# Nanobody design against a Bacteroidota DEAD/DEAH box helicase

Target helicase: MSNFKQTQGYQIIQNWMAEKGHTPFSFQDQTWERYHNEFSGMVVAPTGFGKTFSVFLAVVIDYFNYPERYKKGLKLIWISPLRSLAKDLAKAMNEVVDEIGLDWEVAVRNGDTPTNVRRKQERLMPDVLLTTPETLHLLFSQKKNSRWFKNVNCIAVDEWHELLGSKRGVLVELAIARIRNLSKKTSVWGITATIGNLEEAKNV

Starting nanobody, numbered sequentially along the chain: EVQLVESGGGLVQAGGSLRLFCAASGFTVSSYLMAWLRQAPGKRREWVALISRRGRTNYADSVKDRFTISRDNAKNTVSLQMNSLKPEDTAIYFCARYSVREGTLWGQGTQVTVSS

The predicted pose of the binder on its target:
């Protein structure tokens, strides 16, 4: 247990958080350690308590610990049912990337994404992609896009509880299965505020 | 050709000081996240210090307040000032450039031996 907190990735992120006046929550530490050990899982936390960054920072910590695990191209797919928050989340992620000094690109792709931005993304694959279940499904429909998904390290599914038992949730399950067929070492993480759906979420 | 070459290693007594240099060619050090790491015999390579594109520094707890990473953009070098050296600092020290686009670039390393 204490070995993970002695890793360089953990120390880098903890120090960065401390400069911002923050201390890791216990659920963040637990998520980061479980991701480090290549587990999939769920983050259950109240809204507004850093649950978004629990999965994102796990990927960053793991990169510093094992940079050879992270190939050129798409590393993290962030699936959210809500288009309205994607820009704010991407902005927050890009601020972290810039402050830490990583050369990662965080991009948004959904129905609101302009055509010129979509074309740029197709030429220059992002490192982190924020998208919707529907847009991700459409990306799979184009044979040329399978190259994007060969080295994905993590899939994060935001608001997992709202997707359970829905048609949108089926799209997510199919995407996860497809990506795991294309990529050998993909961790899957659900993010939810709702404890009551935890048992159903774990069965996916 | 893109490469990193470390220098400045050697034998030093405990309590002494040593300064390592990392010379970069084929790219500009200020455009990347640069780091020093070290590897003692039979042990895993461990991070020592890093310096970001904007000059922000970060240190492993074991070297904090004793080591200083710095960058000379005119000479295109990264250096590591090591003070109050201890026998446990004995290792091969490596310079690294982090990039997910181009991959991590490593130097060949320079030996630091702290006696006594």
């Amino acid at each position: 247990m204490s070995n993970f907190k002695q890793t360089q990735g953990y120390q880098i992120i903890q120090n960065w958080m401390a400069e911002k006046g923050h201390t890791p929550f216990s659920f963040q530490d637990q998520t980061w350690e479980r991701y480090h050990n290549e587990f999939s899982g769920m983050v259950v936390a109240p809204t507004g308590f850093g649950k978004t960054f629990s999965v994102f920072l796990a990927v960053v910590i793991d990169y510093f610990n094992y940079p050879e695990r992270y190939k050129k191209g798409l590393k993290l797919i962030w699936i959210s049912p809500l288009r309205s928050l994607a820009k704010d989340l991407a902005k927050a992620m890009n601020e972290v990337v810039d402050e830490i000094g990583l050369d990662w690109e965080v991009a948004v792709r959904n129905g609101d994404t302009p055509t010129n931005v979509r074309r740029k993304q197709e030429r220059l694959m992002p490192d982190v992609l924020l998208t919707t279940p529907e847009t991700l499904h459409l990306l799979f429909s184009q044979k040329k896009n399978s190259r994007w998904f060969k080295n994905v390290n993590c899939i994060a599914v935001d608001e997992w509880h709202e997707l359970l038992g829905s048609k949108r949730g089926v799209l997510v399950e199919l995407a996860i299965a497809r990506i795991r067929n294309l990529s050998k070492k993909t961790s899957v993480w659900g993010i939810t505020a709702t404890i009551g759906n935890l048992e159903e979420a774990k069965n996916v | 050709e893109v490469q990193l070459v470390e220098s400045g290693g050697g034998l030093v007594q405990a309590g002494g000081s040593l300064r390592l240099f990392c010379a970069a060619s084929g790219f500009t050090v200020s455009s990347y996240l640069m780091a020093w790491l070290r590897q003692a015999p039979g042990k895993r390579r461990e991070w020592v210090a890093l310096i970001s594109r904007r000059g922000r520094t970060n240190y492993a707890d074991s070297v904090k307040d004793r080591f200083t990473i710095s960058r000379d953009n005119a000479k295109n070098t990264v250096s590591l000032q090591m003070n109050s050296l201890k026998p446990e600092d004995t290792a091969i020290y490596f310079c690294a450039r982090y990039s997910v686009r181009e991959g991590t670039l490593w130097g060949q390393g320079t030996q630091v031996t702290v006696s006594s």

All structures and changes in binding described here were computed, not measured.

## T104->D

Binder T104, in CDR3, only grazed target P67. The candidate was a poorer predicted binder than the starting design, which stayed as the parent. D104 hydrogen-bonded to target Y63, and binder R53 gained a salt bridge to target D98, so the contacts did not explain the decline.

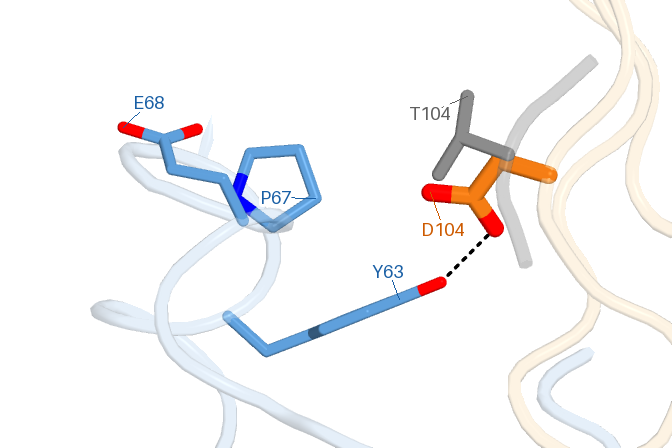
T104->D beside target Y63, P67 and E68, with the old side chain gray, the new one orange and target residues blue. Only one of the repeated predictions is pictured each time, with dashes for its possible hydrogen bonds; the text follows the consensus of the predictions, so the two can differ.

## S52->N + R54->K

In CDR2, S52 brushed target I100 and G101, while R54 formed a salt bridge with target D98. This pair came out ahead in the prediction and was carried forward. K54 kept the bridge, and the longer N52 hydrogen-bonded to the backbone of target E99. Binder R56 also paired with that glutamate, although binder N58 lost its bond to target N15. Closer polar contact with the acidic patch may have helped, but neither mutation was tested alone.

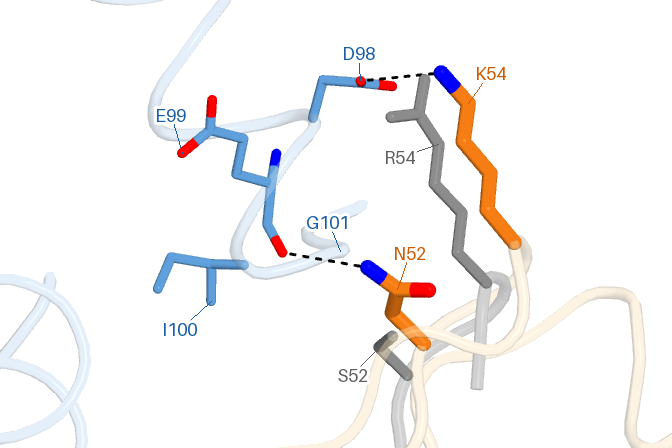
S52->N + R54->K with target D98, E99, I100 and G101.

## V100->I

CDR3 residue V100 lay against target Y63, K75, D103 and W104, with a backbone hydrogen bond to D103. Isoleucine outperformed valine in silico, and the candidate became the parent. I100 kept those contacts, reached target Y70 and D127, and added a backbone bond to Y63, while binder R56 lost its bridge to target E99. The extra carbon probably filled this partly aromatic pocket more completely.

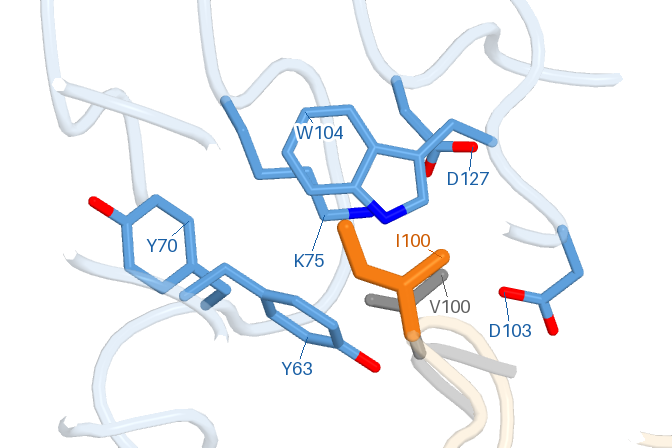
V100->I among target Y63, Y70, K75, D103, W104 and D127.

## L33->R + N52->Y

L33, in CDR1, rested on target F64, I100 and G101; binder N52 now only skimmed target residues 98 to 101. The candidate was far inferior by the score and was dropped. It could not be placed reliably on the target. A charge on the hydrophobic patch or crowding by the tyrosine could have been responsible.

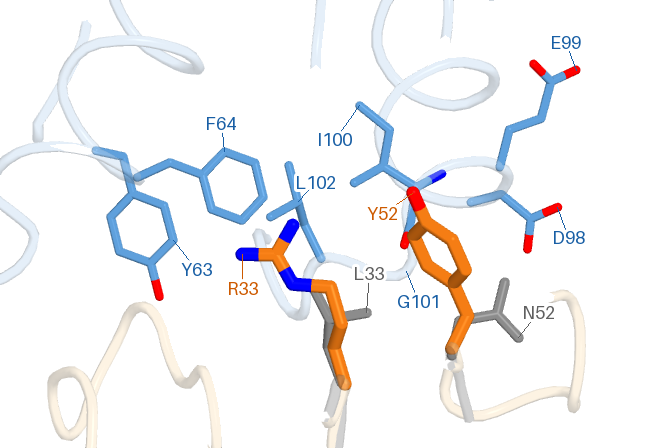
L33->R + N52->Y laid onto the parent's pose, near target F64, E99, I100 and G101.

## I100->T

Binder I100 filled the pocket lined by target Y63, Y70, K75 and W104. Threonine was predicted to be very harmful, so isoleucine stayed. T100 gained a hydrogen bond to target D103 but lost Y70, D127 and the backbone bond to Y63, and binder R101 lost its bridge to target D127. A new polar bond apparently could not replace the nonpolar packing.

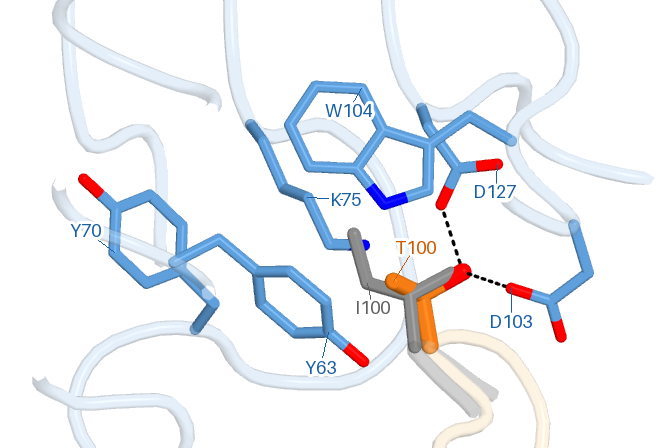
I100->T with target Y63, Y70, K75, D103, W104 and D127.

## L33->Y + S99->M

Binder L33 sat on the patch around target F64, and S99, in CDR3, hydrogen-bonded to target D103. In the prediction this candidate fell far behind the parent and was discarded. No dependable binding mode emerged. Methionine could not supply the serine's hydroxyl, and either larger side chain may have lacked room.

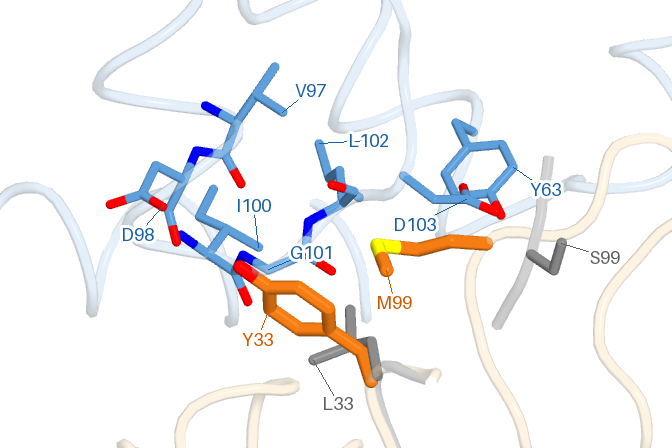
L33->Y + S99->M overlaid on the parent's pose, near target Y63, I100, G101 and D103.

## N52->D + I100->P

Binder N52 lightly touched target D98 and E99, while binder I100 bonded through its backbone to target Y63 and D103. The pair underperformed badly in silico and was not kept. Its position on the target was uncertain. Proline lacks a backbone NH and may have distorted CDR3, while aspartate may have been repelled by the acidic patch.

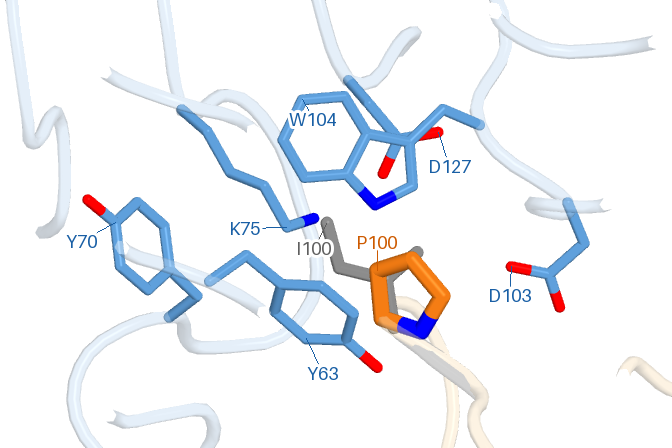
I100->P with target Y63, Y70, K75, D103 and W104.

## L33->Y + Y98->L

Binder L33 and CDR3 residue Y98 both leaned on target F64, with Y98 also meeting target Y63. The result was a much poorer predicted binder, leaving the parent unchanged. With no trustworthy model of the complex, one could only infer that moving the aromatic ring from position 98 to 33 spoiled the fit.

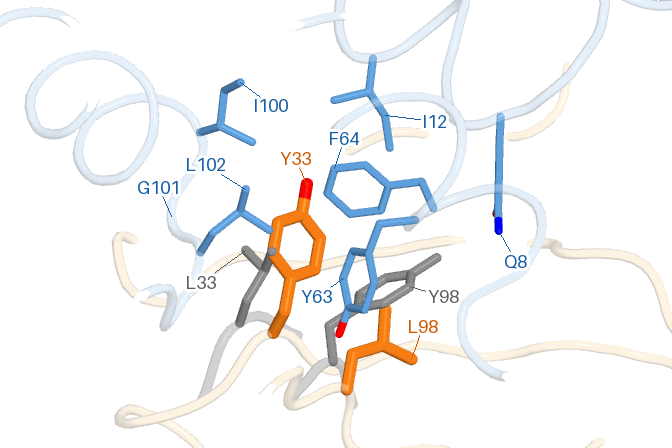
L33->Y + Y98->L near target Y63, F64, I100 and G101.

## L50->Y + R101->Y

L50, in CDR2, contacted target I12, and R101, in CDR3, formed a salt bridge with target D127. By the score, the candidate was greatly inferior and was set aside. Its docking was unresolved. Either ring may have been too broad for its site, and the pair did not reveal which mattered.

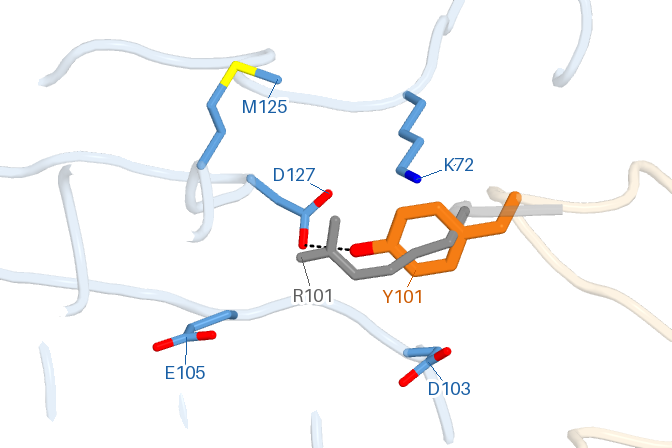
R101->Y near target K72, D103, E105 and D127.

## R101->F

This mutation replaced only the binder arginine paired with target D127. It came out far behind in the prediction, and R101 was retained. No convincing complex was obtained. A rigid, hydrophobic ring probably suited this charged surface much less than a flexible, polar side chain.

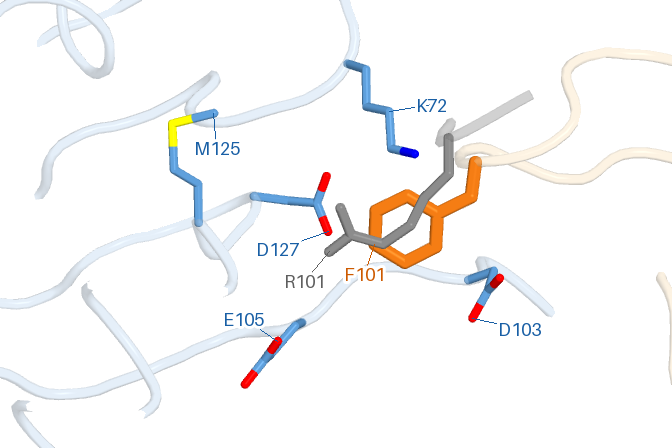
R101->F near target K72, D103, E105, M125 and D127.

## I100->T + R101->E

Binder I100 occupied the pocket at target Y63 and W104, and neighboring R101 bridged to target D127. Together the mutations were predicted to be strongly harmful and were rejected. E101 found a different salt bridge, with target K72, while T100 again lost target Y70 and D127, and binder S99 lost its bond to target D103. Threonine alone had already caused a large decline, so the charge reversal's effect was unclear.

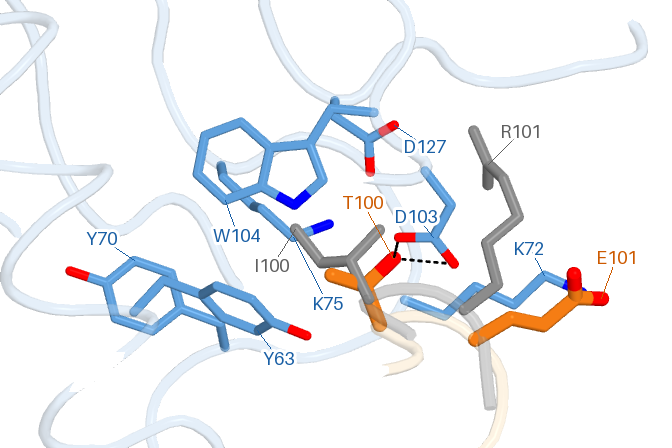
I100->T + R101->E with target Y63, K72, K75, D103, W104 and D127.

## I100->Q

Binder I100 made nonpolar contact with the rings of target Y63, Y70 and W104. Glutamine underperformed it by a wide margin in silico and was not adopted. The model gave no reliable placement. As with threonine, a polar group seemed ill suited to this pocket.

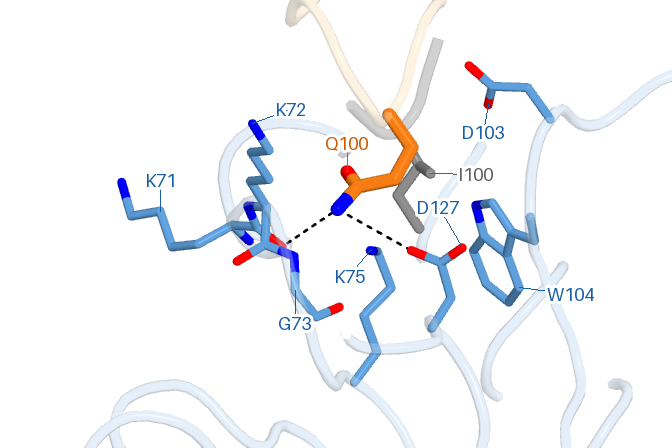
I100->Q near target K72, K75, D103, W104 and D127.

## Y32->F + N58->R

Y32, in CDR1, had no consistent target contact, and N58, in CDR2, hydrogen-bonded to target E19. The candidate was a better predicted binder and took over as the parent. R58 formed a salt bridge with E19, lay against target W16 and hydrogen-bonded to target N15, although binder K54 lost its bridge to target D98. F32 still made no lasting contact. Arginine's reach and charge offered the likelier explanation, but that mutation was not isolated.

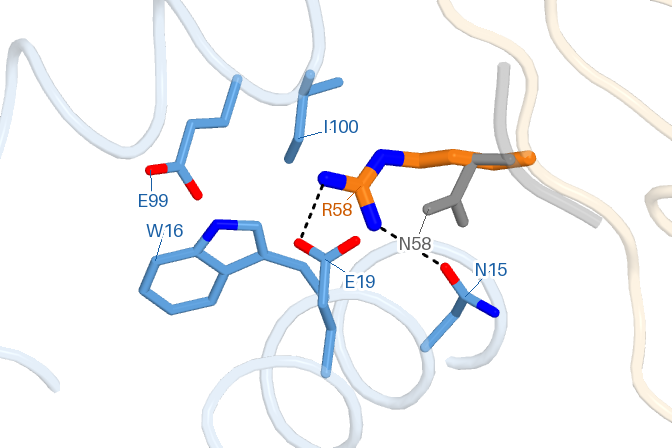
N58->R with target N15, W16 and E19.

## Y98->V + R101->G

Binder Y98 lay on target Y63 and F64. Binder R101 paired with target D127 but also sat near the like charge of target K75. Predicted binding was far poorer, so both residues stayed. The candidate had no well-defined position on the target. Valine may have left a gap at the aromatic patch, and glycine may have loosened CDR3.

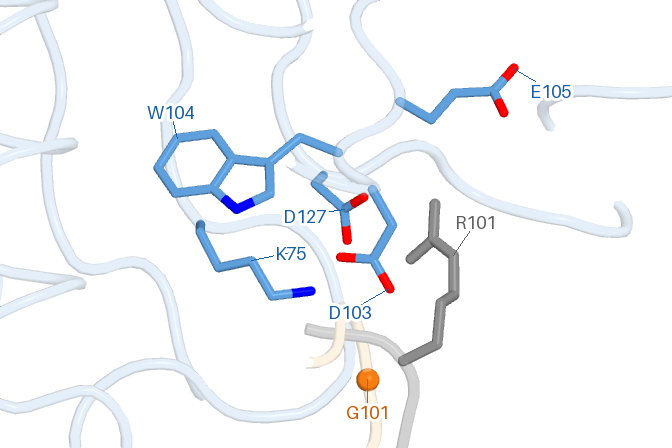
R101->G laid onto the parent's pose, near target K75, D103, E105 and D127.

## N52->D + Y98->F

Binder N52 sat at the edge of target D98 and E99, and binder Y98 contacted target Y63 and F64. This candidate trailed the parent by a long way in the prediction and was dropped. F98 kept both aromatic contacts, and D52 made only glancing ones. Binder K54 and R101 gained bridges to target D98 and E105, respectively, while binder R56 and R58 lost their respective bonds to target E19 and N15. Repulsion at D52 may have shifted CDR2, though the missing tyrosine hydroxyl could also have mattered.

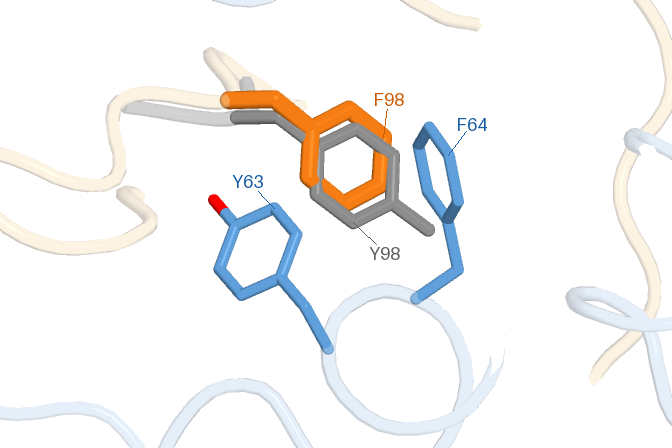
Y98->F against target Y63 and F64.

## N52->V + T104->F

Binder N52 skimmed target residues 98 to 101, and binder T104 rested on target P67. The pair proved markedly inferior by the score and was not carried forward. No credible arrangement was found. Valine may have suited the acidic patch poorly, or phenylalanine may have crowded the proline.

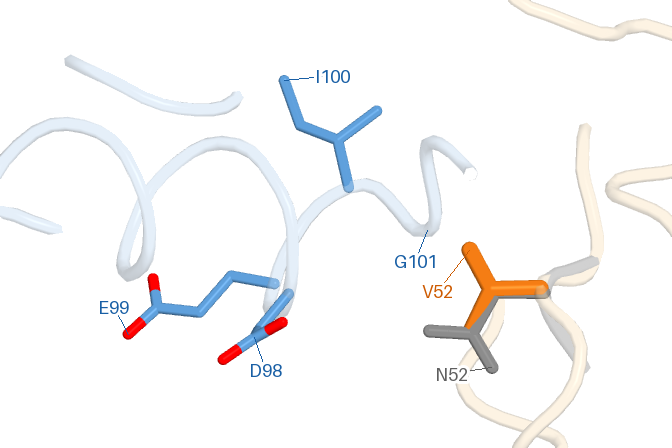
N52->V overlaid on the parent's pose, near target D98, E99, I100 and G101.

## N52->G + R101->Q

Binder N52 made only slight contact around target E99, while binder R101 lay between target D127 and K75. The combination was predicted to be harmless but no improvement, so the parent stood. G52 had no persistent contact, and Q101 just brushed target D103. Binder R56 gained a bridge to target E99, and binder I100 regained target Y70. The D127 bridge thus seemed dispensable here, perhaps offset by these gains and by relief of repulsion from K75.

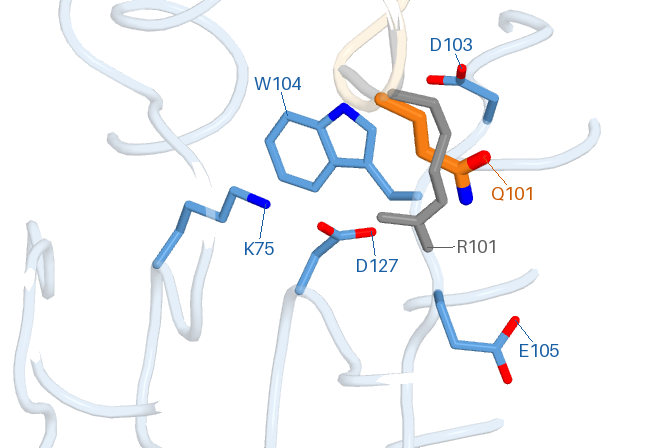
R101->Q with target K75, D103, E105 and D127.

## Final design and the target's preferences

The best design carried Y32->F + S52->N + R54->K + N58->R + V100->I. It was a far better predicted binder than the start, with a confidently modelled interface.

Final sequence: EVQLVESGGGLVQAGGSLRLFCAASGFTVSSFLMAWLRQAPGKRREWVALINRKGRTRYADSVKDRFTISRDNAKNTVSLQMNSLKPEDTAIYFCARYSIREGTLWGQGTQVTVSS

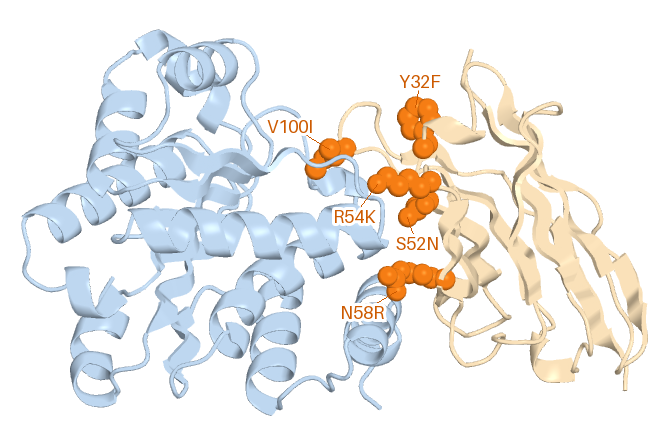
The final complex, with the target pale blue, the binder pale orange and side chains that differ from the start as orange spheres.

The predictions favored a branched, nonpolar side chain at binder position 100, in the pocket at target Y63, K75, D103 and W104. Isoleucine beat valine, whereas threonine and glutamine did much worse. Binder L33 and Y98 covered target F64, and binder S99 hydrogen-bonded to target D103. Every candidate altering these three fared badly, though always with a second mutation present.

Along the target helix from Q8 to E19, the favored design used hydrophobic packing from binder L37, W47 and L50, then positive charge from binder R56 and R58 at target E19.

At binder position 101, the predictions accepted arginine, or glutamine alongside G52, and disfavored an aromatic ring. Position 52 did well with asparagine and tolerated glycine in that pairing, while pairs containing aspartate, valine or tyrosine there scored far lower. Position 104 favored threonine over aspartate. Overall, the predictions favored preserving the nonpolar fit over trading it for extra hydrogen bonds or salt bridges.